# Fitting a minibinder to phosphoglycerate mutase

A charged group gives up its surrounding water when an interface closes over it, and needs new partners in return. This site on the 2,3-diphosphoglycerate-dependent phosphoglycerate mutase of Thermodesulfobacteriota mixes basic, acidic and oily side chains, so a binder must satisfy all three at close quarters.

The target sequence: MNIVGLIRHGPTAWNQEKLIQGTSDVPLDEGVFAAAPWQRLLEEHGPWDRVVCSSLCRCRRTCELLFPGLAFEVDSDLREQDWGEWTGATLAEIEQRFPGAIAAQERRGWDFTPAGGESRRAVLSRALAAISRLTAGRDGERILLVTHLGVIKMLLNHLHGSQFLPGQSLPVAKRALHLLSERGGELAIINHSIELP

The starting 86-residue minibinder: MSESEEEFEELFEEYLEAAEQVREYYANEDDVSHEAKQEAKQRFNEVRDELLELLEEHDDFEGAAEIYVAVENFSAILQLEIDDVD

Structure prediction before any mutation:
Amino acid sequence: MNIVGLIRHGPTAWNQEKLIQGTSDVPLDEGVFAAAPWQRLLEEHGPWDRVVCSSLCRCRRTCELLFPGLAFEVDSDLREQDWGEWTGATLAEIEQRFPGAIAAQERRGWDFTPAGGESRRAVLSRALAAISRLTAGRDGERILLVTHLGVIKMLLNHLHGSQFLPGQSLPVAKRALHLLSERGGELAIINHSIELP
Amino acid sequence: MSESEEEFEELFEEYLEAAEQVREYYANEDDVSHEAKQEAKQRFNEVRDELLELLEEHDDFEGAAEIYVAVENFSAILQLEIDDVD
């Protein structure tokens, strides 16, 4: 059995301004990132045999600050959902330009797909493929993934059996460690939303 | 005011209160536990569903269809807003 841990990258200026980031390579806001609480939480649930992060710089920089001087792997399949034409906008701006478009997409569940972007289903598929590659032929490993909230929510909702429809909600803490078991290609939730102290 | 109109006004006020609580909790995430935030979200979802159901049952109610769509749109925006997109 392997253990897969999931955490979100640290904050960015676009998080603060409520701008949709998607695959834009927005940098980590290092001035407001506190590594020590994360390091304590990760040590409590460690040791971690491998650290793998998204290819986006906010995740890579989060890894550098959490694990100074230590190697980590990069996997581009852990990157955030491509939000297409909604990238760089607030939800209010999207609703103003396209009234009802957000609600229409939410009703699509796993097929939520901003124009020119990725569906939630496509993101889930590549995230599961990444985990499959990382765990293949391995046993007894604890692997930490540093990724994005969208990827975490899609993995957790999938394993929970959610249809991602309005009113369906697996509660997912944004500043937390989430733990999965992996055995023979089968994933399961051990515990999720283990919050920073 | 009819019974259904009184019921609507009470439920709509509860909907607005639940929405404001969710927005307030997620604006102050460091001061609010994950459990409290999830309870607020669950309350909001429950009240929203009750409100939408009432509006469907009373489609002869003036403006019910327009209000239904407005509640759906606002609720969808709020859900994505509090989920904090990356």
């Amino acid at each position: 059995m392997n253990i897969v841990g999931l955490i979100r990258h640290g904050p960015t200026a676009w998080n603060q301004e409520k701008l949709i980031q998607g695959t834009s390579d927005v940098p980590l806001d290092e001035g407001v990132f506190a590594a020590a609480p994360w390091q304590r939480l990760l040590e409590e649930h460690g040791p971690w045999d491998r650290v793998v992060c998204s290819s986006l710089c906010r995740c890579r920089r989060t890894c550098e600050l959490l694990f100074p001087g230590l190697a980590f792997e990069v996997d581009s399949d852990l990157r955030e959902q491509d939000w297409g034409e909604w990238t760089g906008a607030t939800l209010a701006e999207i609703e103003q330009r396209f009234p009802g478009a957000i609600a229409a997409q939410e009703r699509r569940g796993w097929d939520f797909t901003p124009a020119g972007g990725e569906s939630r289903r496509a993101v889930l598929s590549r995230a599961l493929a990444a985990i499959s590659r990382l765990t293949a032929g391995r046993d007894g490993e604890r692997i930490l993934l540093v990724t994005h909230l969208g990827v975490i929510k899609m993995l957790l909702n999938h394993l929970h059996g959610s249809q991602f429809l309005p009113g369906q909600s697996l509660p997912v803490a944004k500043r937390a460690l989430h733990l999965l078991s992996e055995r023979g290609g089968e994933l399961a939730i051990i515990n999720h939303s283990i919050e920073l102290p | 005011m009819s019974e259904s109109e009184e019921e609507f006004e009470e439920l709509f006020e509860e909907y607005l209160e639940a929405a404001e609580q969710v927005r307030e909790y997620y604006a102050n995430e460091d001061d609010v536990s994950h459990e409290a935030k999830q309870e607020a979200k669950q309350r909001f979802n429950e009240v929203r569903d009750e409100l939408l159901e009432l509006l469907e049952e009373h489609d002869d109610f003036e403006g019910a269809a327009e209000i239904y769509v407005a509640v759906e749109n606002f609720s969808a925006i709020l859900q994505l807003e509090i989920d904090d997109v990356d």

All structures and binding outcomes here were computed, with no measurements behind them. Each variant was built on, and compared with, the best design so far, called the working design. Swaps always refer to binder residues.

## 1. Asp83Pro

Asp83, at the end of the binder's third helix, formed a salt bridge with target Lys153. With proline there, predicted affinity fell sharply, and the swap was dropped. The new residue could not be placed reliably. Proline lacks a backbone NH and restricts the chain, so it may have distorted the helix end.

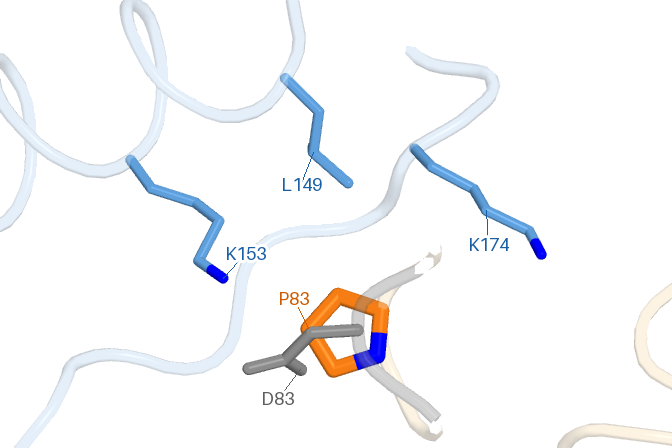
Asp83Pro near target Leu149, Lys153 and Lys174, with the old side chain gray, the new one orange and target residues blue. These views use one predicted model apiece and draw its polar contacts as dashes; some don't hold up in repeat predictions, and the text doesn't count them.

## 2. Asp84Gly

Asp84, in the binder's tail, paired with target Arg8 and rested against Lys174. In the calculation, glycine appeared to boost binding, and this became the working design. Its backbone hydrogen-bonded to target Lys153, while binder Asp83 traded its Lys153 salt bridge for a hydrogen bond to target Ser169. A small, flexible residue probably let the tail settle more comfortably.

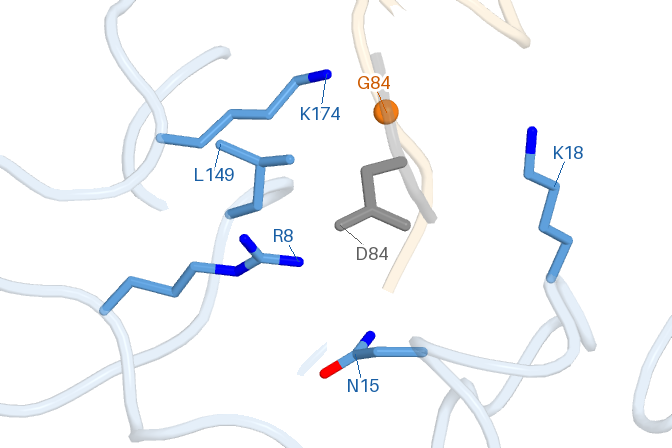
Asp84Gly with target Arg8, Lys18 and Lys174.

## 3. Val85Tyr

Val85 lay against target Ile20 and Trp83. The prediction was that tyrosine would make binding stronger, and it joined the working design. Tyr85 kept both neighbors, reached target Lys18 and Leu91, and hydrogen-bonded to the Lys18 backbone. The larger side chain plausibly covered this oily patch more fully.

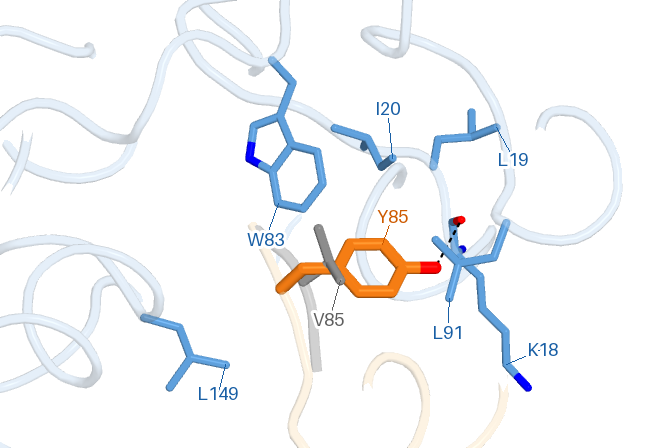
Val85Tyr with target Lys18, Ile20, Trp83 and Leu91.

## 4. Glu29Gln

Glu29, in a binder loop, formed a salt bridge with target Lys174. Glutamine seemed not to matter for predicted binding, and was not kept. It found no lasting partner, suggesting that the original bridge contributed little, as is common where water competes for both charges.

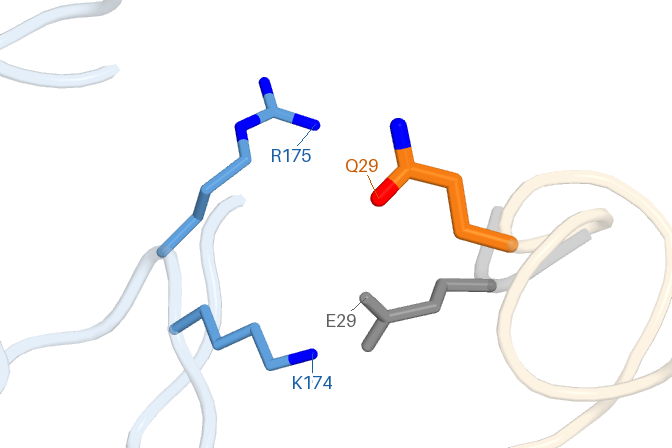
Glu29Gln with target Lys174 and Arg175.

## 5. Asp86Thr

Asp86, the binder's last residue, paired with target Arg8 and hydrogen-bonded to His9, Asn15, Gln21 and the backbones of Gly22 and Leu149, although it also sat near acidic Glu80. With threonine, affinity was expected to decrease, so aspartate stayed. Thr86 made hydrogen bonds to target Arg8, Asn15, Leu19 and Gln21, but lost the salt bridge and the His9 contact. A neutral hydroxyl was apparently an incomplete substitute for a carboxylate.

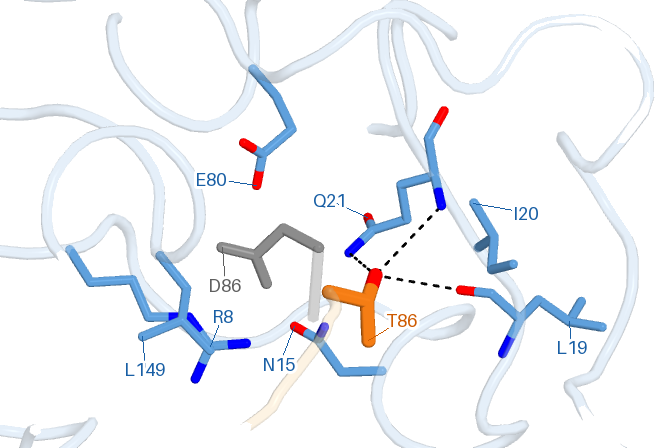
Asp86Thr with target Arg8, Asn15, Leu19 and Gln21.

## 6. Glu81Val/Asp86Arg

Glu81, on the third helix, only grazed target Leu91 and Lys174, while Asp86 occupied the polar pocket around Arg8. The pair appeared to compromise modelled binding severely and was discarded. Val81 remained peripheral, and Arg86 brought positive charge close to target Arg8 and Lys174. Repulsion was a plausible cause, though this variant could not separate the swaps.

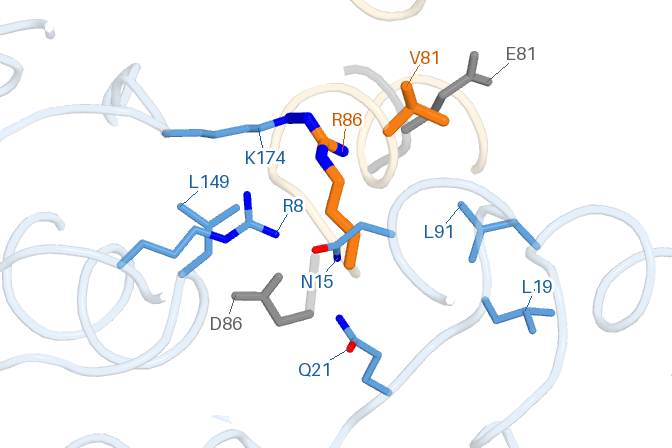
Glu81Val/Asp86Arg with target Arg8, Asn15, Leu91 and Lys174.

## 7. Asp86Met

This swap replaced the carboxylate facing target Arg8 and His9 with a flexible, nonpolar chain. On this prediction, binding would be much weaker, and the working design stood. Met86 merely leaned on target Asn15, probably leaving the pocket's polar groups without partners.

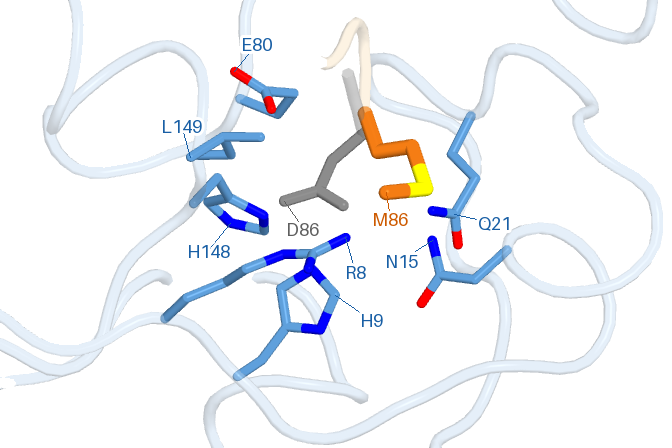
Asp86Met with target Arg8, His9, Asn15 and Gln21.

## 8. Glu72Tyr/Glu81Lys

On the third helix, Glu72 formed a salt bridge with target Arg107, and Glu81 made only glancing contacts. Together the swaps seemed to hurt predicted binding, and neither was kept. Tyr72 lay against target Ala103 and Arg107 without the charge pairing, while Lys81 stayed marginal. Removing two acids and adding a base near several positive target residues may have been costly, but either swap could have been responsible.

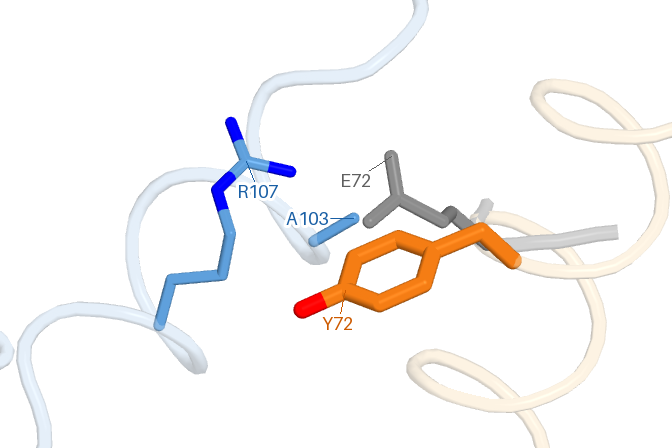
Glu72Tyr with target Ala103 and Arg107.

## 9. Gln38Met/Asp83Phe

Gln38, on the second helix, touched target Pro171, and Asp83 hydrogen-bonded to target Ser169. With both changed, computed affinity decreased, so the pair was dropped. Met38 still touched Pro171. Phe83 contacted target Lys153, Phe164 and Ser169, with a backbone hydrogen bond to Lys153. Losing an acid near that lysine might have outweighed the added packing, though neither swap was tested alone.

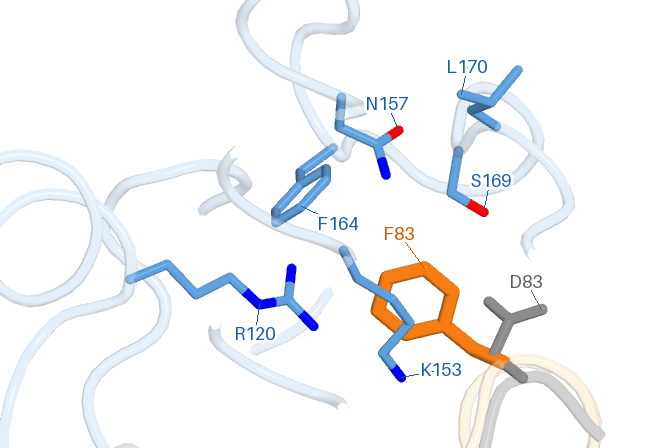
Asp83Phe with target Lys153, Phe164 and Ser169.

## 10. Ile77Val/Asp86His

Ile77, on the third helix, nestled against target Leu91, Glu95 and Ile102, while Asp86 paired with Arg8. In the model, the combination appeared to compromise binding badly, and it was set aside. Val77 no longer reached Leu91. His86 hydrogen-bonded to target Arg8 and Gly22 but lacked the salt bridge and much of the surrounding network. Both losses could have contributed.

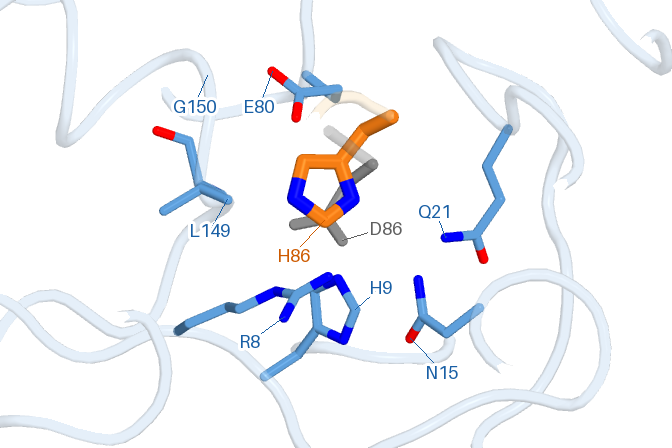
Asp86His with target Arg8, His9, Gln21 and Leu149.

## 11. Asp86Arg

Here arginine alone replaced the aspartate paired with target Arg8. The forecast was far weaker binding, so Asp86 remained. This time Arg86 formed a salt bridge with target Glu80, but came close to Lys153 and lost the links to Arg8 and His9. Despite containing an acid, the pocket seemed to prefer a compact negative group.

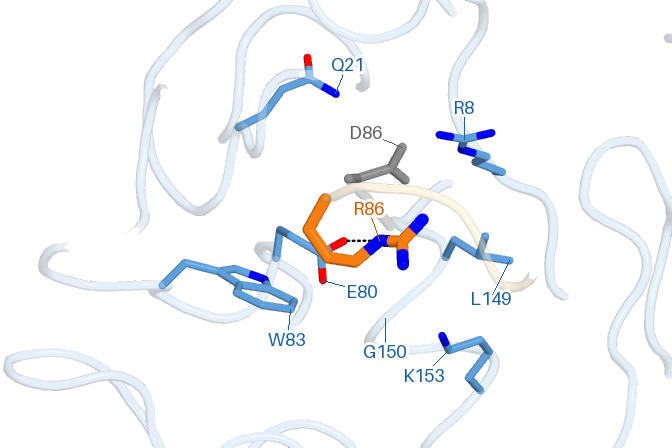
Asp86Arg with target Arg8, Glu80, Trp83 and Lys153.

## 12. Gly84Ile

Gly84 contacted target Lys153 through its backbone. Isoleucine seemed to hurt predicted binding greatly and was not adopted. It moved onto target Ile20, Trp83 and Leu91, the Lys153 hydrogen bond disappeared, and binder Tyr85 lost touch with Ile20. The branched side chain probably rearranged the tail and competed with its neighbor for the same patch.

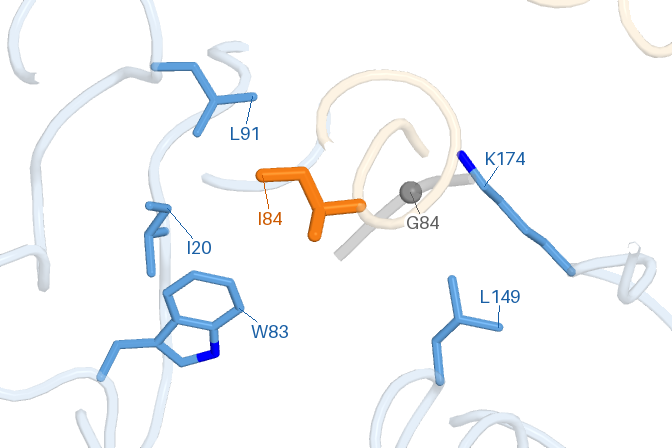
Gly84Ile with target Ile20, Trp83 and Leu91.

## 13. His34Phe/Tyr85Leu

His34, on the second helix, now only brushed target Pro171, Ala173, Ser193 and Glu195, while Tyr85 covered the patch around Trp83. With both swaps, affinity was expected to stay about level, and neither was carried forward. Phe34 sat more closely against its neighbors and target Val172. Leu85 retained target Ile20, Trp83 and Leu91, exchanging Lys18 for a backbone hydrogen bond to Asn15. Leucine may have been an adequate substitute, or a gain and a loss may have cancelled.

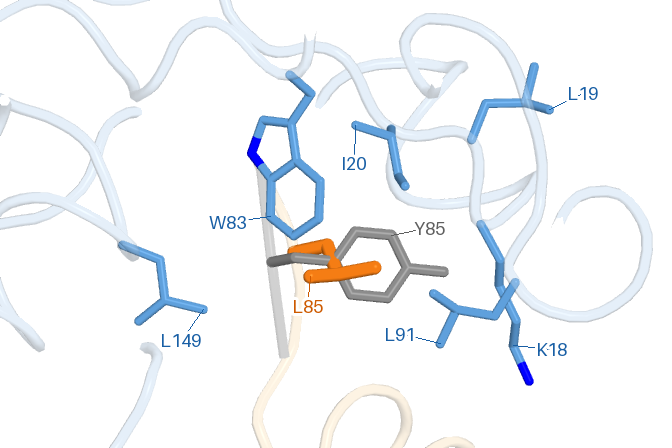
Tyr85Leu with target Lys18, Ile20, Trp83 and Leu91.

## 14. Lys41Tyr

Lys41, also on the second helix, skimmed target Ser169 and Pro171. Tyrosine appeared neutral in the calculation, so lysine stayed. Tyr41 hydrogen-bonded to Ser169 and rested on Pro171, but these new contacts did not explain the unchanged outcome.

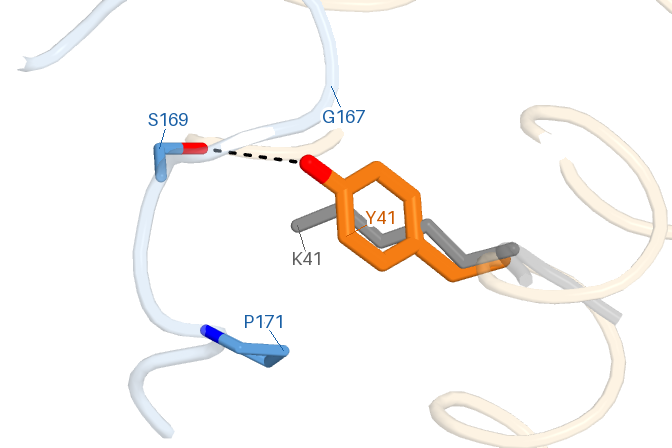
Lys41Tyr with target Ser169 and Pro171.

## 15. Glu29Gln/His34Tyr

Glu29 paired with target Lys174, and His34 lay loosely beside target Pro171. On this prediction, changing both would leave binding much the same, and the working design was retained. Gln29 again lacked a stable partner. Tyr34 hydrogen-bonded to the Pro171 backbone and touched target Ala173 and Ser193. Since Glu29Gln alone had been neutral, the tyrosine probably added little.

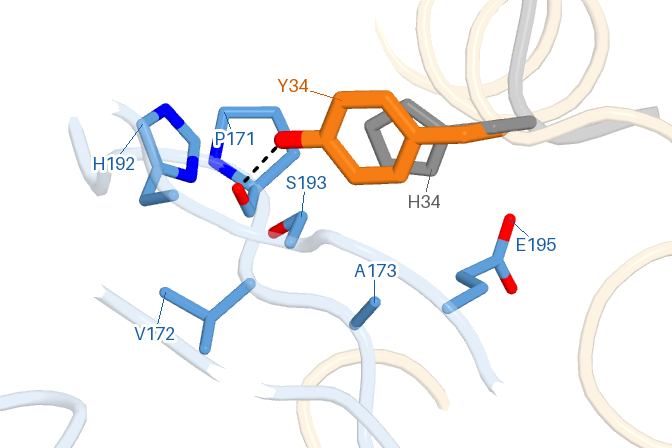
His34Tyr with target Pro171, Ala173 and Ser193.

## 16. Asn73Arg/Glu81Asp

On the third helix, Asn73 made only faint contact with target Glu95, Gly100 and Ala103, as did Glu81 with target Leu91 and Lys174. The pair seemed to help predicted binding and entered the working design. Arg73 formed a salt bridge with Glu95 and lay against target Pro99 and Gly100, while Asp81 paired with target Lys18. Two loosely engaged positions had found opposite charges, a likely source of the gain, though their shares could not be separated.

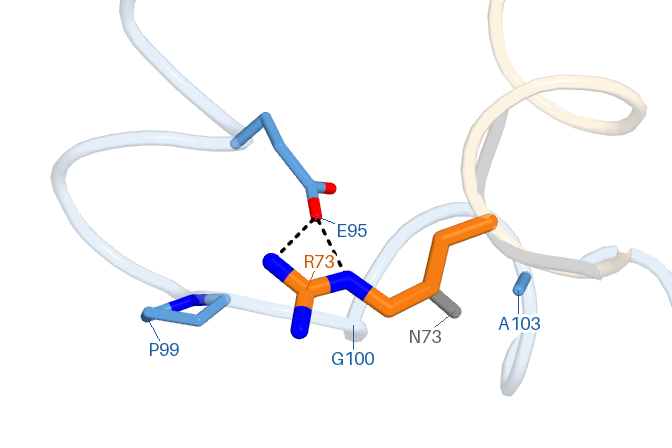
Asn73Arg with target Glu95, Pro99 and Gly100.

## What this target wants

The best design carried Asn73Arg/Glu81Asp/Asp84Gly/Val85Tyr. It had a confidently modelled interface and was predicted to bind far better than the start.

Its sequence: MSESEEEFEELFEEYLEAAEQVREYYANEDDVSHEAKQEAKQRFNEVRDELLELLEEHDDFEGAAEIYVAVERFSAILQLDIDGYD

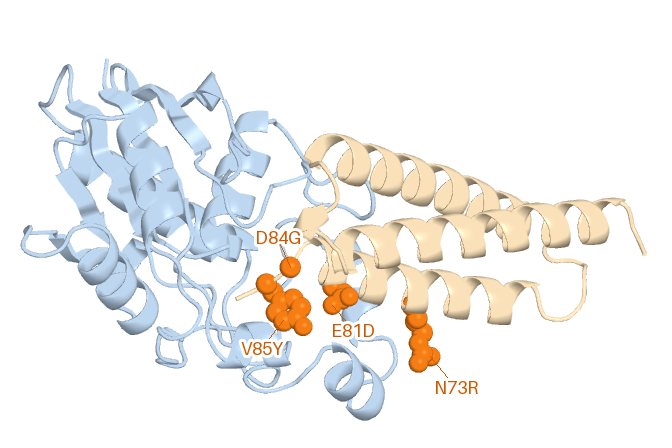
The final complex, with the target pale blue, the binder pale orange and the changed side chains as orange spheres.

The predictions favored a closely fitted binder tail: glycine at 84, tyrosine at 85 over target Ile20, Trp83 and Leu91, and aspartate at 86 facing target Arg8 and His9. Leucine at 85 may also serve, though it was only tried alongside another swap.

Along the third helix, they favored binder Arg73 and Asp81 together, opposite target Glu95 and Lys18, with binder Ala76, Ile77 and Leu80 supplying nonpolar contact. Keeping binder Glu72 and Asp83 looked prudent, although much of that evidence came from paired swaps. Binder positions 29, 34 and 41 tolerated the changes tried, without a predicted gain.

The clearest things to avoid, according to the predictions, were proline at binder position 83, a bulky branched residue at 84, and neutral or positive replacements for Asp86.